# Fitting a nanobody to an acidic helical surface

How does a binder grip a surface where negative charges lie among greasy side chains? It must cover the hydrophobic patches without leaving nearby carboxylates cut off from both water and bonding partners. A helical site on subunit IIA of a PTS cellobiose transporter from Actinomycetes poses this problem to a nanobody. Every structure and binding effect described here is computed rather than measured.

Target sequence: MDEDYEVAFQLIATAGNAKSEAVLAIRAAREGDFDGASKLMDSAQAQILDAHKLQTGLIQQEALGNPVPINIILVHAQDHLTSAMLMNDLAGELIELHSRVAAAGVSA

Starting nanobody: EVQLVESGGGLVQPGGSLRLSCAASGFTFKNYLMSWVRQAPGKGLEWVADIFYDGETKYYVDSVKGRFTISRDNAKKSLYLQMNSLRAEDTAVYYCARVTMLSRWFGTYPHRGQGTLVTVSS

Backbone model:
């Protein structure tokens, strides 16, 4: 098994964890647990930034003439990473919405 | 209506220190990852530092590690950058930015302030 599959599987796992934590963060915010939502988002976004660092390293190696072979599993990993970034950005907007709803109820 | 207002820039000699501040309004500050980015004369935006929601997890570009400290005060809706041991190459306009994962990935910062100029010169 080629070492480039290990990178792809790591990216897939990291993206999946980040997506799951984003969903849990939205649910925590809906229930008013904004501290819990923040902790879940911190964890999810740290994993996404770690995956970004790994992918930036691959891009830098390709620029130096050492490209990683492209295969279906690596392409699939990029899909998961992109969806994790989108899910986390949407989760941030939903948490903000829940925060504004909670604040409006308090000020009334 | 996201508003970010940077302050604290100025002229300083090499080796000196400055503390930048950013006042945030129009969003729930504690719910967002925040960054400092800078733009040196004639260059593009360079990411400098991130700070996560709780103020504990921080990332820095290698060129500022050990010299700069990012911090936040969620109660005051404020972001800070303590800059020590300043060098001529730190001369730039510094921006406070509210970031998303996609914006951080692509290096675009649509939610940033007008910036504060830091000039490091003799």
């Amino acid at each position: 098994m080629d070492e480039d599959y290990e990178v792809a599987f790591q990216l897939i796992a990291t993206a999946g964890n980040a997506k799951s934590e984003a969903v849990l963060a939205i649910r925590a915010a809906r229930e008013g647990d904004f501290d819990g939502a923040s902790k879940l988002m911190d964890s999810a976004q740290a994993q996404i930034l770690d995956a970004h660092k790994l992918q930036t390293g691959l891009i830098q190696q390709e620029a130096l003439g050492n490209p990683v072979p492209i295969n279906i599993i690596l392409v699939h990993a990029q899909d998961h990473l992109t969806s994790a970034m989108l899910m986390n950005d949407l989760a941030g907007e939903l948490i903000e919405l829940h925060s504004r709803v909670a604040a409006a109820g308090v000020s009334a | 209506e996201v508003q970010l207002v940077e302050s604290g820039g100025g002229l300083v000699q090499p080796g000196g220190s400055l503390r930048l501040s950013c006042a945030a309004s129009g969003f729930t500050f504690k719910n967002y990852l925040m960054s400092w980015v800078r733009q040196a004369p004639g260059k593009g935006l360079e990411w400098v530092a991130d700070i996560f929601y709780d103020g504990e997890t921080k990332y820095y570009v290698d060129s500022v590690k050990g010299r700069f400290t990012i911090s936040r005060d969620n109660a005051k809706k404020s972001l800070y950058l303590q800059m020590n041991s300043l060098r001529a190459e730190d001369t730039a306009v510094y921006y406070c930015a509210r970031v998303t994962m996609l914006s951080r990935w692509f290096g675009t910062y649509p939610h940033r302030g007008q910036g504060t100029l830091v000039t490091v010169s003799s």

Residues are numbered sequentially along each chain, not by an antibody scheme. Each mutant is made from, and compared with, the best design so far.

## 1. Y53L

In the binder's CDR2 loop, Tyr53 rests against target Ser38, Met41 and Asp42 and hydrogen-bonds to Gln45. Can leucine take its place?

Predicted binding is greatly reduced, and no reliable pose emerges. Leucine's side chain cannot hydrogen-bond, which probably matters at this polar patch.

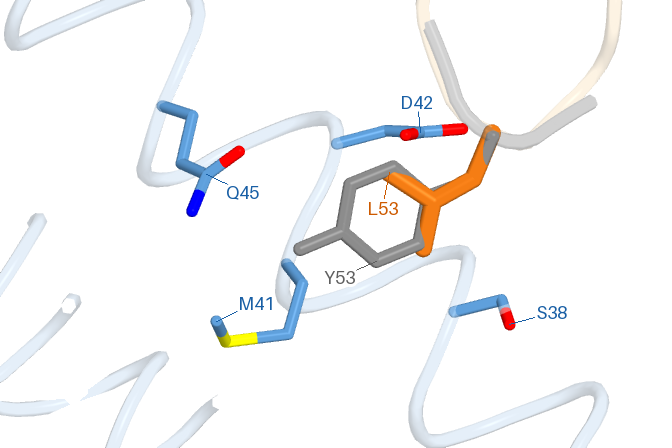
Y53L laid onto the earlier pose near Ser38, Met41, Asp42 and Gln45, with the old side chain gray, the new one orange and target residues blue. Here and below, any dashes link polar atoms that lie close in one sampled model; only those that persist from model to model count as bonds in the text.

## 2. M101F and W105F

In CDR3, Met101 lies among target Gln45, Ile48, Leu49 and Met85, while Trp105 covers target His52, Gln55, Leu81 and Met85. What if both become phenylalanine?

The mutant scores far below the starting design and cannot be placed with confidence. A rigid ring may fit poorly where methionine bends, but either substitution could be responsible.

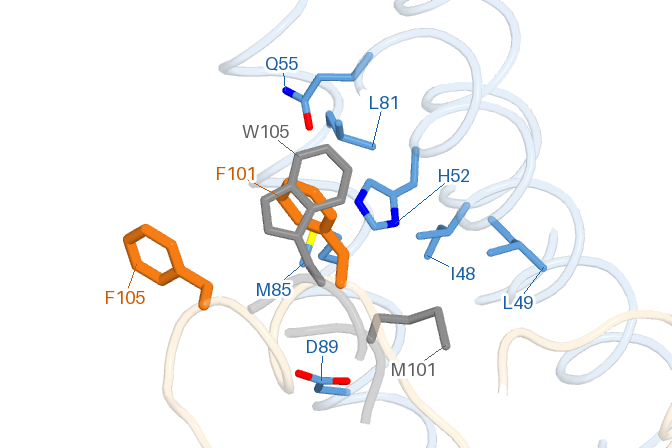
M101F and W105F with target Ile48, Leu49, His52 and Met85.

## 3. Y32F

Tyr32 in CDR1 only grazes target Glu93 and Glu96. Does its hydroxyl matter?

Predicted binding is essentially unchanged, so tyrosine stays. The phenylalanine ring settles against Glu96, suggesting that the hydroxyl adds little.

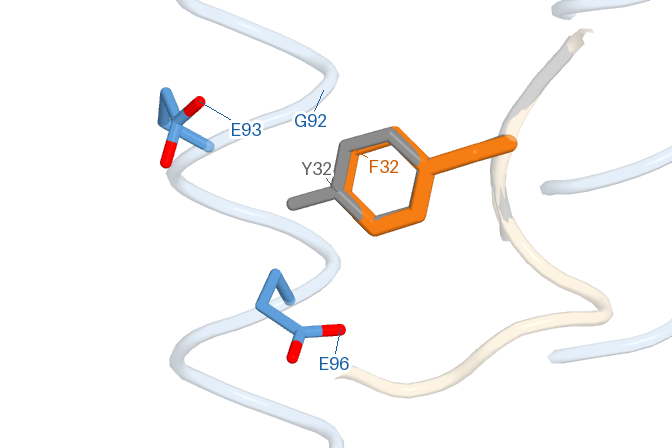
Y32F beside target Gly92, Glu93 and Glu96.

## 4. W105M

Can methionine stand in for the binder's Trp105 against target His52, Gln55, Leu81 and Met85?

This substitution is predicted to weaken binding sharply, leaving the pose uncertain. A slender, flexible chain may lack the defined shape that this patch needs.

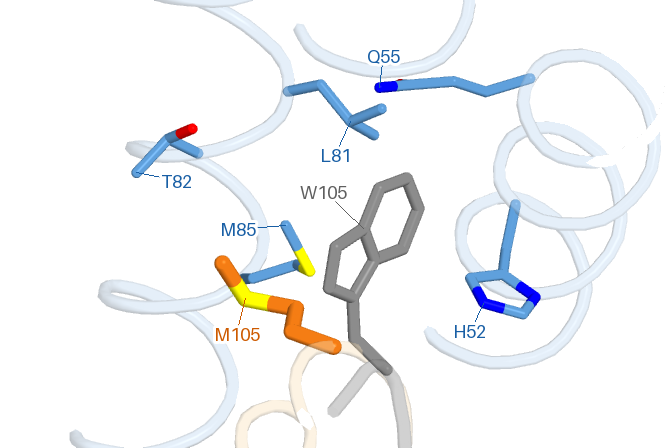
W105M laid onto the earlier pose near target His52, Gln55, Leu81 and Met85.

## 5. Y53R and W105I

Binder Tyr53 sits by target Asp42 and Gln45, and binder Trp105 spans the patch around His52 and Met85. What happens with arginine at the first position and isoleucine at the second?

Predicted binding is improved, and this mutant becomes the best design so far. Arg53 keeps the hydrogen bonds to Asp42 and Gln45 and adds a salt bridge to Asp42. Ile105 covers less surface but still meets His52 and Met85, while binder Thr100 loses its hydrogen bond to target Asp89. The charge pair is a plausible source of the gain, though the two substitutions are not separated here.

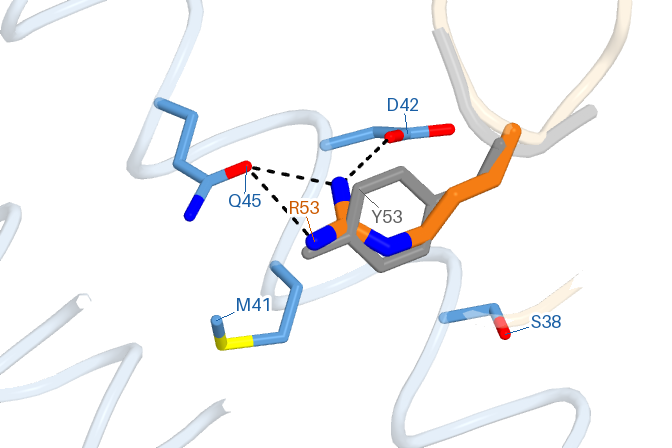
Y53R with target Ser38, Met41, Asp42 and Gln45.

## 6. D54Y

Asp54 in CDR2 makes a backbone hydrogen bond to target Asp42, with the two negative side chains close together. How does tyrosine fare here?

The mutant is expected to be a much stronger binder, so D54Y is carried forward with Y53R and W105I. Tyr54 keeps the backbone bond. Elsewhere, binder Tyr59 gains a hydrogen bond to the backbone of target Ala46, and binder Thr100 regains its bond to Asp89. Since the ring adds no clear contact, relief of charge repulsion is the likeliest explanation.

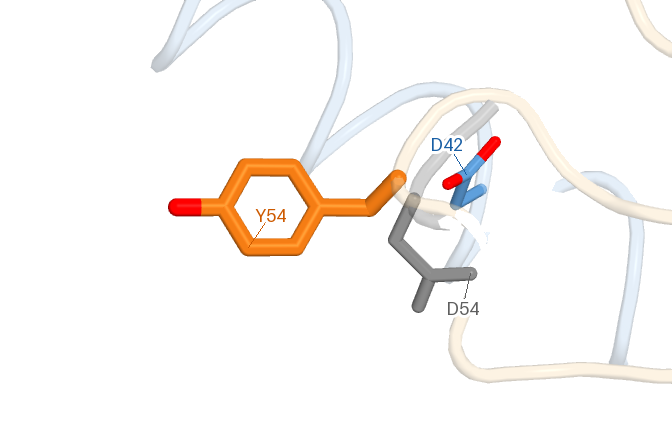
D54Y beside target Asp42.

## 7. R53Y and I105F

Binder Arg53 pairs with target Asp42, and binder Ile105 touches target His52 and Met85. What do aromatic rings at both positions do?

Together they score far below the best design so far. Phe105 additionally reaches target Gln55, but the salt bridge disappears, as do the backbone bonds from positions 53 and 54 to Asp42. CDR1 also loses backbone bonds to target Glu96 and Arg100. These losses probably outweigh the extra packing.

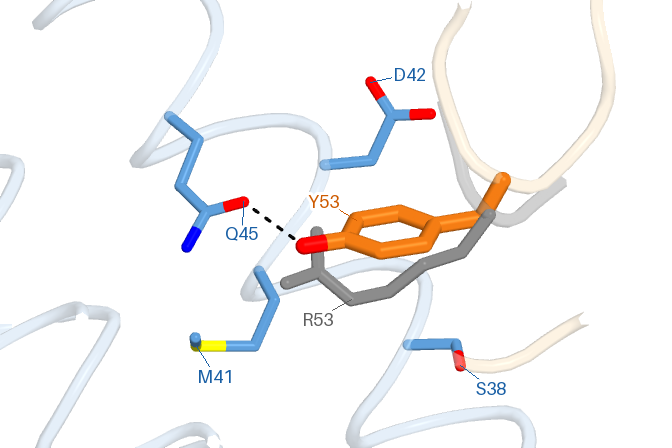
R53Y with target Ser38, Met41, Asp42 and Gln45.

## 8. R53Y

What if binder Arg53, the partner of target Asp42, returns to tyrosine with nothing else altered?

Predicted binding is greatly reduced, and the complex has no dependable pose. This isolates position 53: alongside Tyr54 and Ile105, arginine is strongly preferred, presumably for its charge.

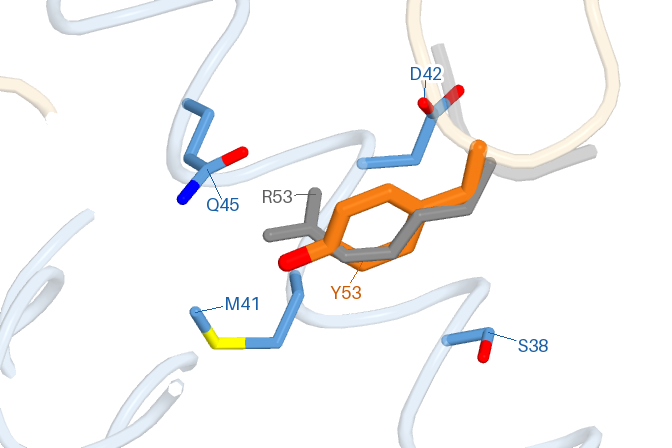
R53Y near target Ser38, Met41, Asp42 and Gln45.

## 9. R53L and Y54D

Binder Arg53 and Tyr54 both bond to target Asp42. How does a leucine and aspartate pair compare?

It is predicted to be very harmful, and no trustworthy pose results. Removing the positive charge while restoring a negative one probably makes this loop a poor match for Asp42.

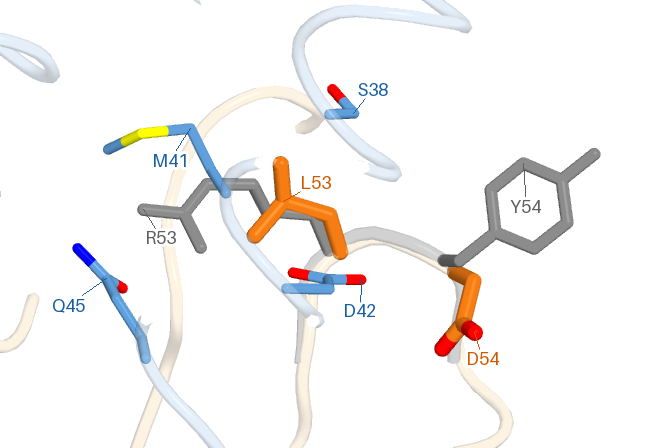
R53L and Y54D laid onto the earlier pose near target Ser38, Met41, Asp42 and Gln45.

## 10. L102I

Leu102 in CDR3 holds target Asp89 through a backbone hydrogen bond. Does moving its side-chain branch make a difference?

The substitution is predicted to be harmless but brings no gain, and it is not kept. Ile102 makes the same bond, which likely explains the tolerance, although binder Tyr59 loses its bond to target Ala46.

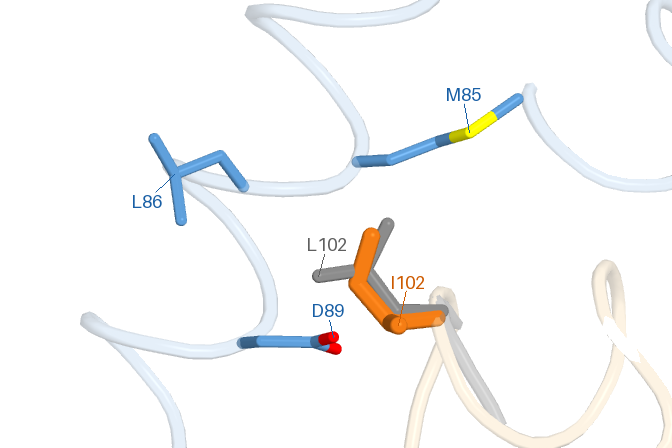
L102I with target Met85, Leu86 and Asp89.

## 11. F27W and F52Y

Phe27 in CDR1 skims target Glu96 and Arg100, while Phe52 in CDR2 lies across target Asp42, Gln45, Ala46 and Leu49. What follows from enlarging both?

The mutant is expected to be a weaker binder. Trp27 remains peripheral, Tyr52 loses Leu49, and binder Tyr54 and Tyr59 shed contacts too. The added hydroxyl may disturb the seating of CDR2, though a contribution from F27W cannot be excluded.

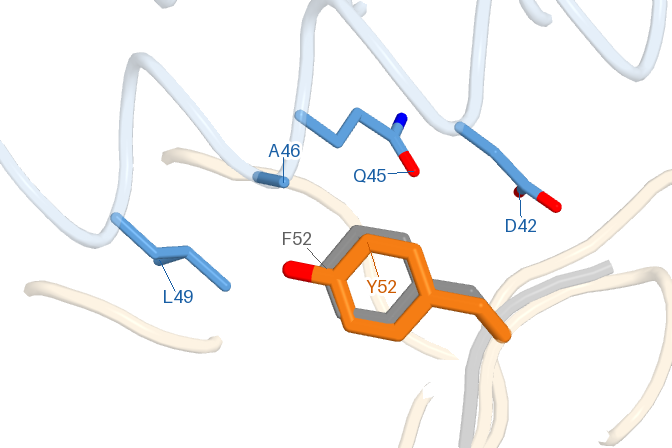
F52Y with target Asp42, Gln45, Ala46 and Leu49.

## 12. Y59F

Tyr59 in CDR2 leans on target Leu49 and hydrogen-bonds to Asp50 and the Ala46 backbone. What is its hydroxyl worth?

Predicted binding is about the same without it, and tyrosine is retained. Phe59 keeps the Leu49 contact but neither bond. Such bonds may earn little because water can satisfy the same groups.

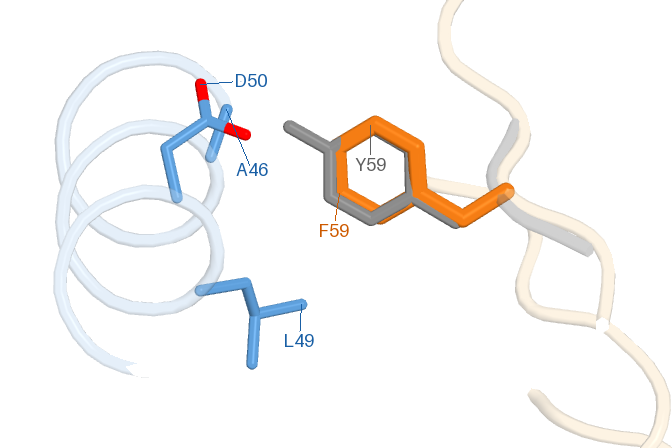
Y59F with target Ala46, Leu49 and Asp50.

## 13. M101H

Binder Met101 nestles among target Gln45, Ile48, Leu49 and Met85. Does histidine suit these neighbors?

The mutant scores far below the best design so far. His101 gains a hydrogen bond to Gln45 but loses Leu49, and binder Thr100 no longer bonds to target Asp89. A polar ring seems a poor exchange for flexible hydrophobic packing, even with a new bond.

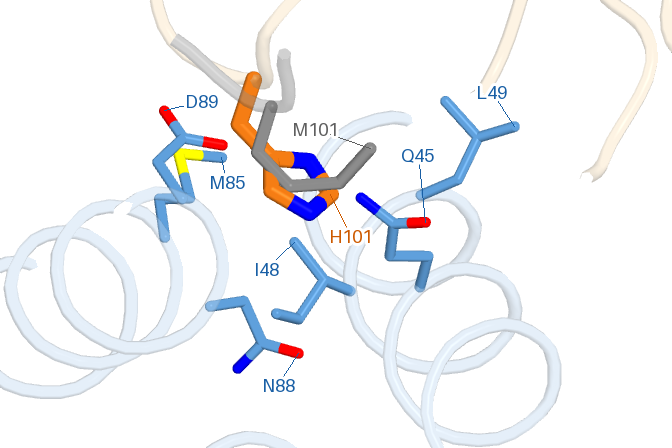
M101H with target Gln45, Ile48, Leu49, Met85 and Asp89.

## 14. K30N and M101R

Lys30 in CDR1 hardly reaches target Ser38, whereas binder Met101 sits against target Ile48, Leu49 and Met85, its backbone bonded to Asp89. How do asparagine and arginine, respectively, perform?

They are predicted to weaken binding severely, with no convincing pose. A charge placed among hydrophobic residues is the likelier culprit, although K30N is not tested alone.

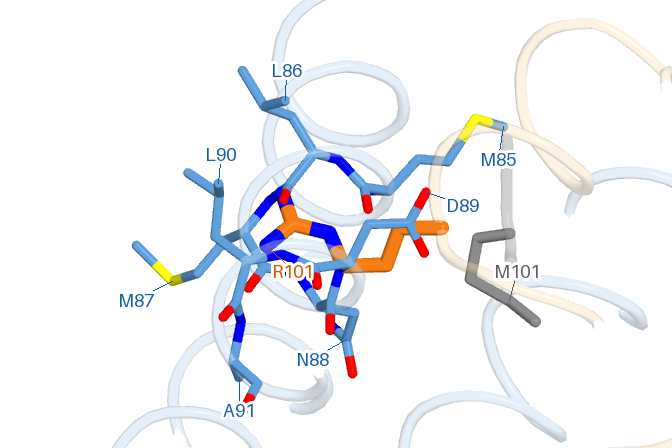
M101R laid onto the earlier pose near target Met85, Leu86, Asn88 and Asp89.

## 15. G26Y and F52D

Gly26 in CDR1 makes a backbone bond to target Arg100, and binder Phe52 covers the target helix from Asp42 to Leu49. What if they become tyrosine and aspartate?

Predicted binding is greatly reduced, and the binder's placement is unresolved. F52D removes a ring and introduces negative charge by Asp42, both plausibly costly. Replacing glycine could also strain CDR1.

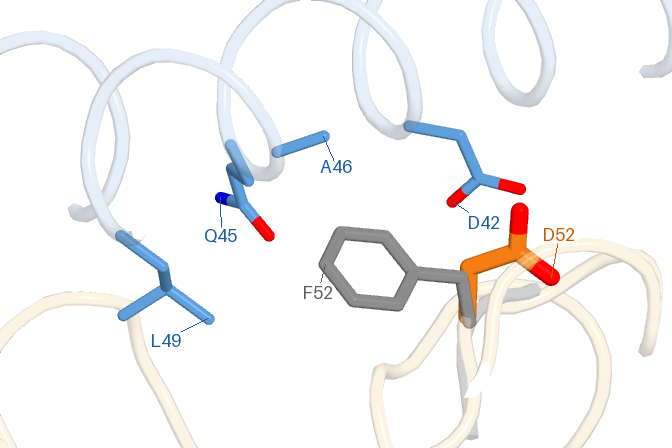
F52D laid onto the earlier pose near target Asp42, Gln45, Ala46 and Leu49.

## 16. Y32R

Binder Tyr32 now rests on target Glu96, with Glu93 nearby. How does arginine do beside these acids?

The mutant scores below the best design so far. Arg32 forms a salt bridge with Glu93, but the packing against Glu96 goes, along with binder Asn31's hydrogen bond to it. The new charge pair apparently does not repay what it displaces.

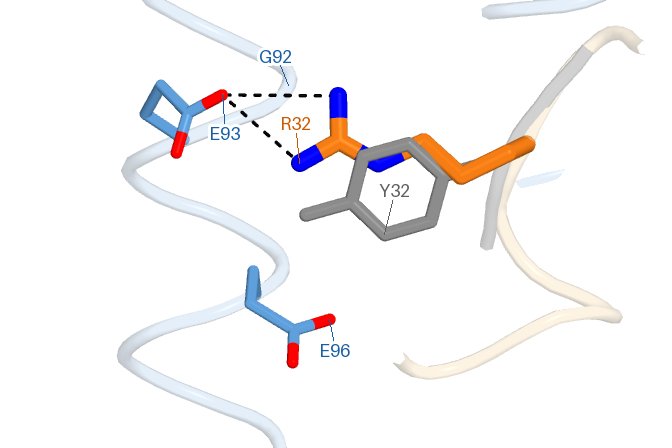
Y32R with target Gly92, Glu93 and Glu96.

## 17. R53L and I105F

Binder Arg53 bonds to target Asp42 and Gln45, while binder Ile105 meets target His52 and Met85. Can leucine and phenylalanine fill these roles?

A much weaker binder is expected. Phe105 again reaches target Gln55, but Leu53 lacks both the salt bridge and the Gln45 bond. Their loss is the probable cause, consistent with the other mutants that remove Arg53.

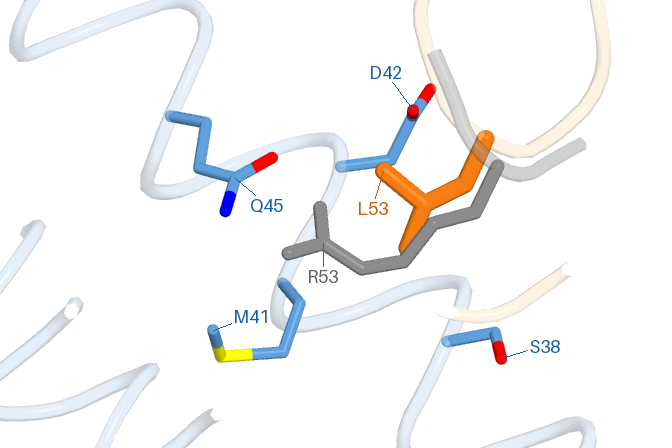
R53L with target Ser38, Met41, Asp42 and Gln45.

## 18. K30H and Y59D

Binder Lys30 brushes target Ser38, and binder Tyr59 contacts target Ala46, Leu49 and Asp50. What comes of histidine at 30 and aspartate at 59?

Predicted binding is roughly unchanged, and neither is adopted. His30 stays marginal, while Asp59 trades tyrosine's contacts for a salt bridge with target Lys53. Binder Tyr54 exchanges its bond to target Asp42 for one to Asp35, and binder Phe52 loses Leu49. Gains and losses may cancel.

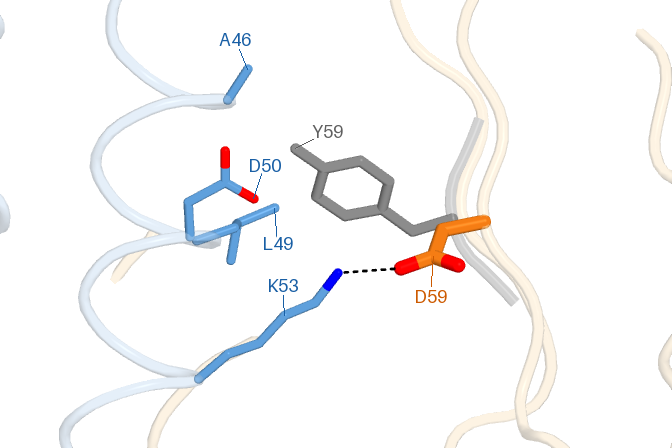
Y59D with target Ala46, Leu49, Asp50 and Lys53.

## 19. Y59L

Does the binder need Tyr59's ring against target Leu49, or can leucine serve?

The mutant scores level with the best design so far, which stays in place. Leu59 still touches Leu49 without the hydrogen bonds, and binder Leu102 picks up target Leu86. Modest hydrophobic contact appears sufficient here.

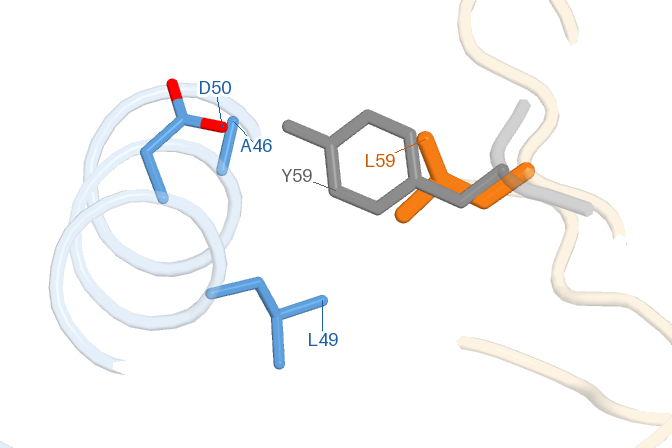
Y59L with target Ala46, Leu49 and Asp50.

## What this target wants from a binder

The best design overall is mutant 6, carrying Y53R, D54Y and W105I. It has a confidently modelled interface and is predicted to bind far more strongly than the starting nanobody.

Final sequence: EVQLVESGGGLVQPGGSLRLSCAASGFTFKNYLMSWVRQAPGKGLEWVADIFRYGETKYYVDSVKGRFTISRDNAKKSLYLQMNSLRAEDTAVYYCARVTMLSRIFGTYPHRGQGTLVTVSS

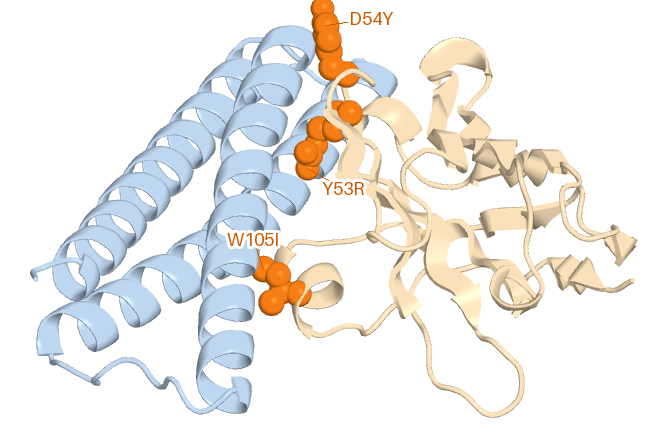
The whole final complex, with the target pale blue, the binder pale orange and the side chains changed by Y53R, D54Y and W105I as orange spheres.

The predictions favor a CDR2 matched to target Asp42: arginine at binder position 53 to pair with it, an uncharged residue such as tyrosine at 54, and phenylalanine at 52 lying along the helix.

In CDR3, they favor flexible, hydrophobic methionine at 101 against target Ile48, Leu49 and Met85, with binder positions 100 to 102 hydrogen-bonding to target Asp89. Isoleucine serves at 105, although its own contribution is never isolated. CDR1 holds target Glu96 through Thr28, Asn31 and an aromatic ring at 32. Binder position 59 accepts varied side chains, and 102 accepts isoleucine.

The predictions argue against acidic side chains near target Asp42, leucine at binder position 53, rings or charges at 101, and methionine at 105. They also discourage adding a salt bridge or hydrogen bond at 32 or 101 at the expense of existing packing.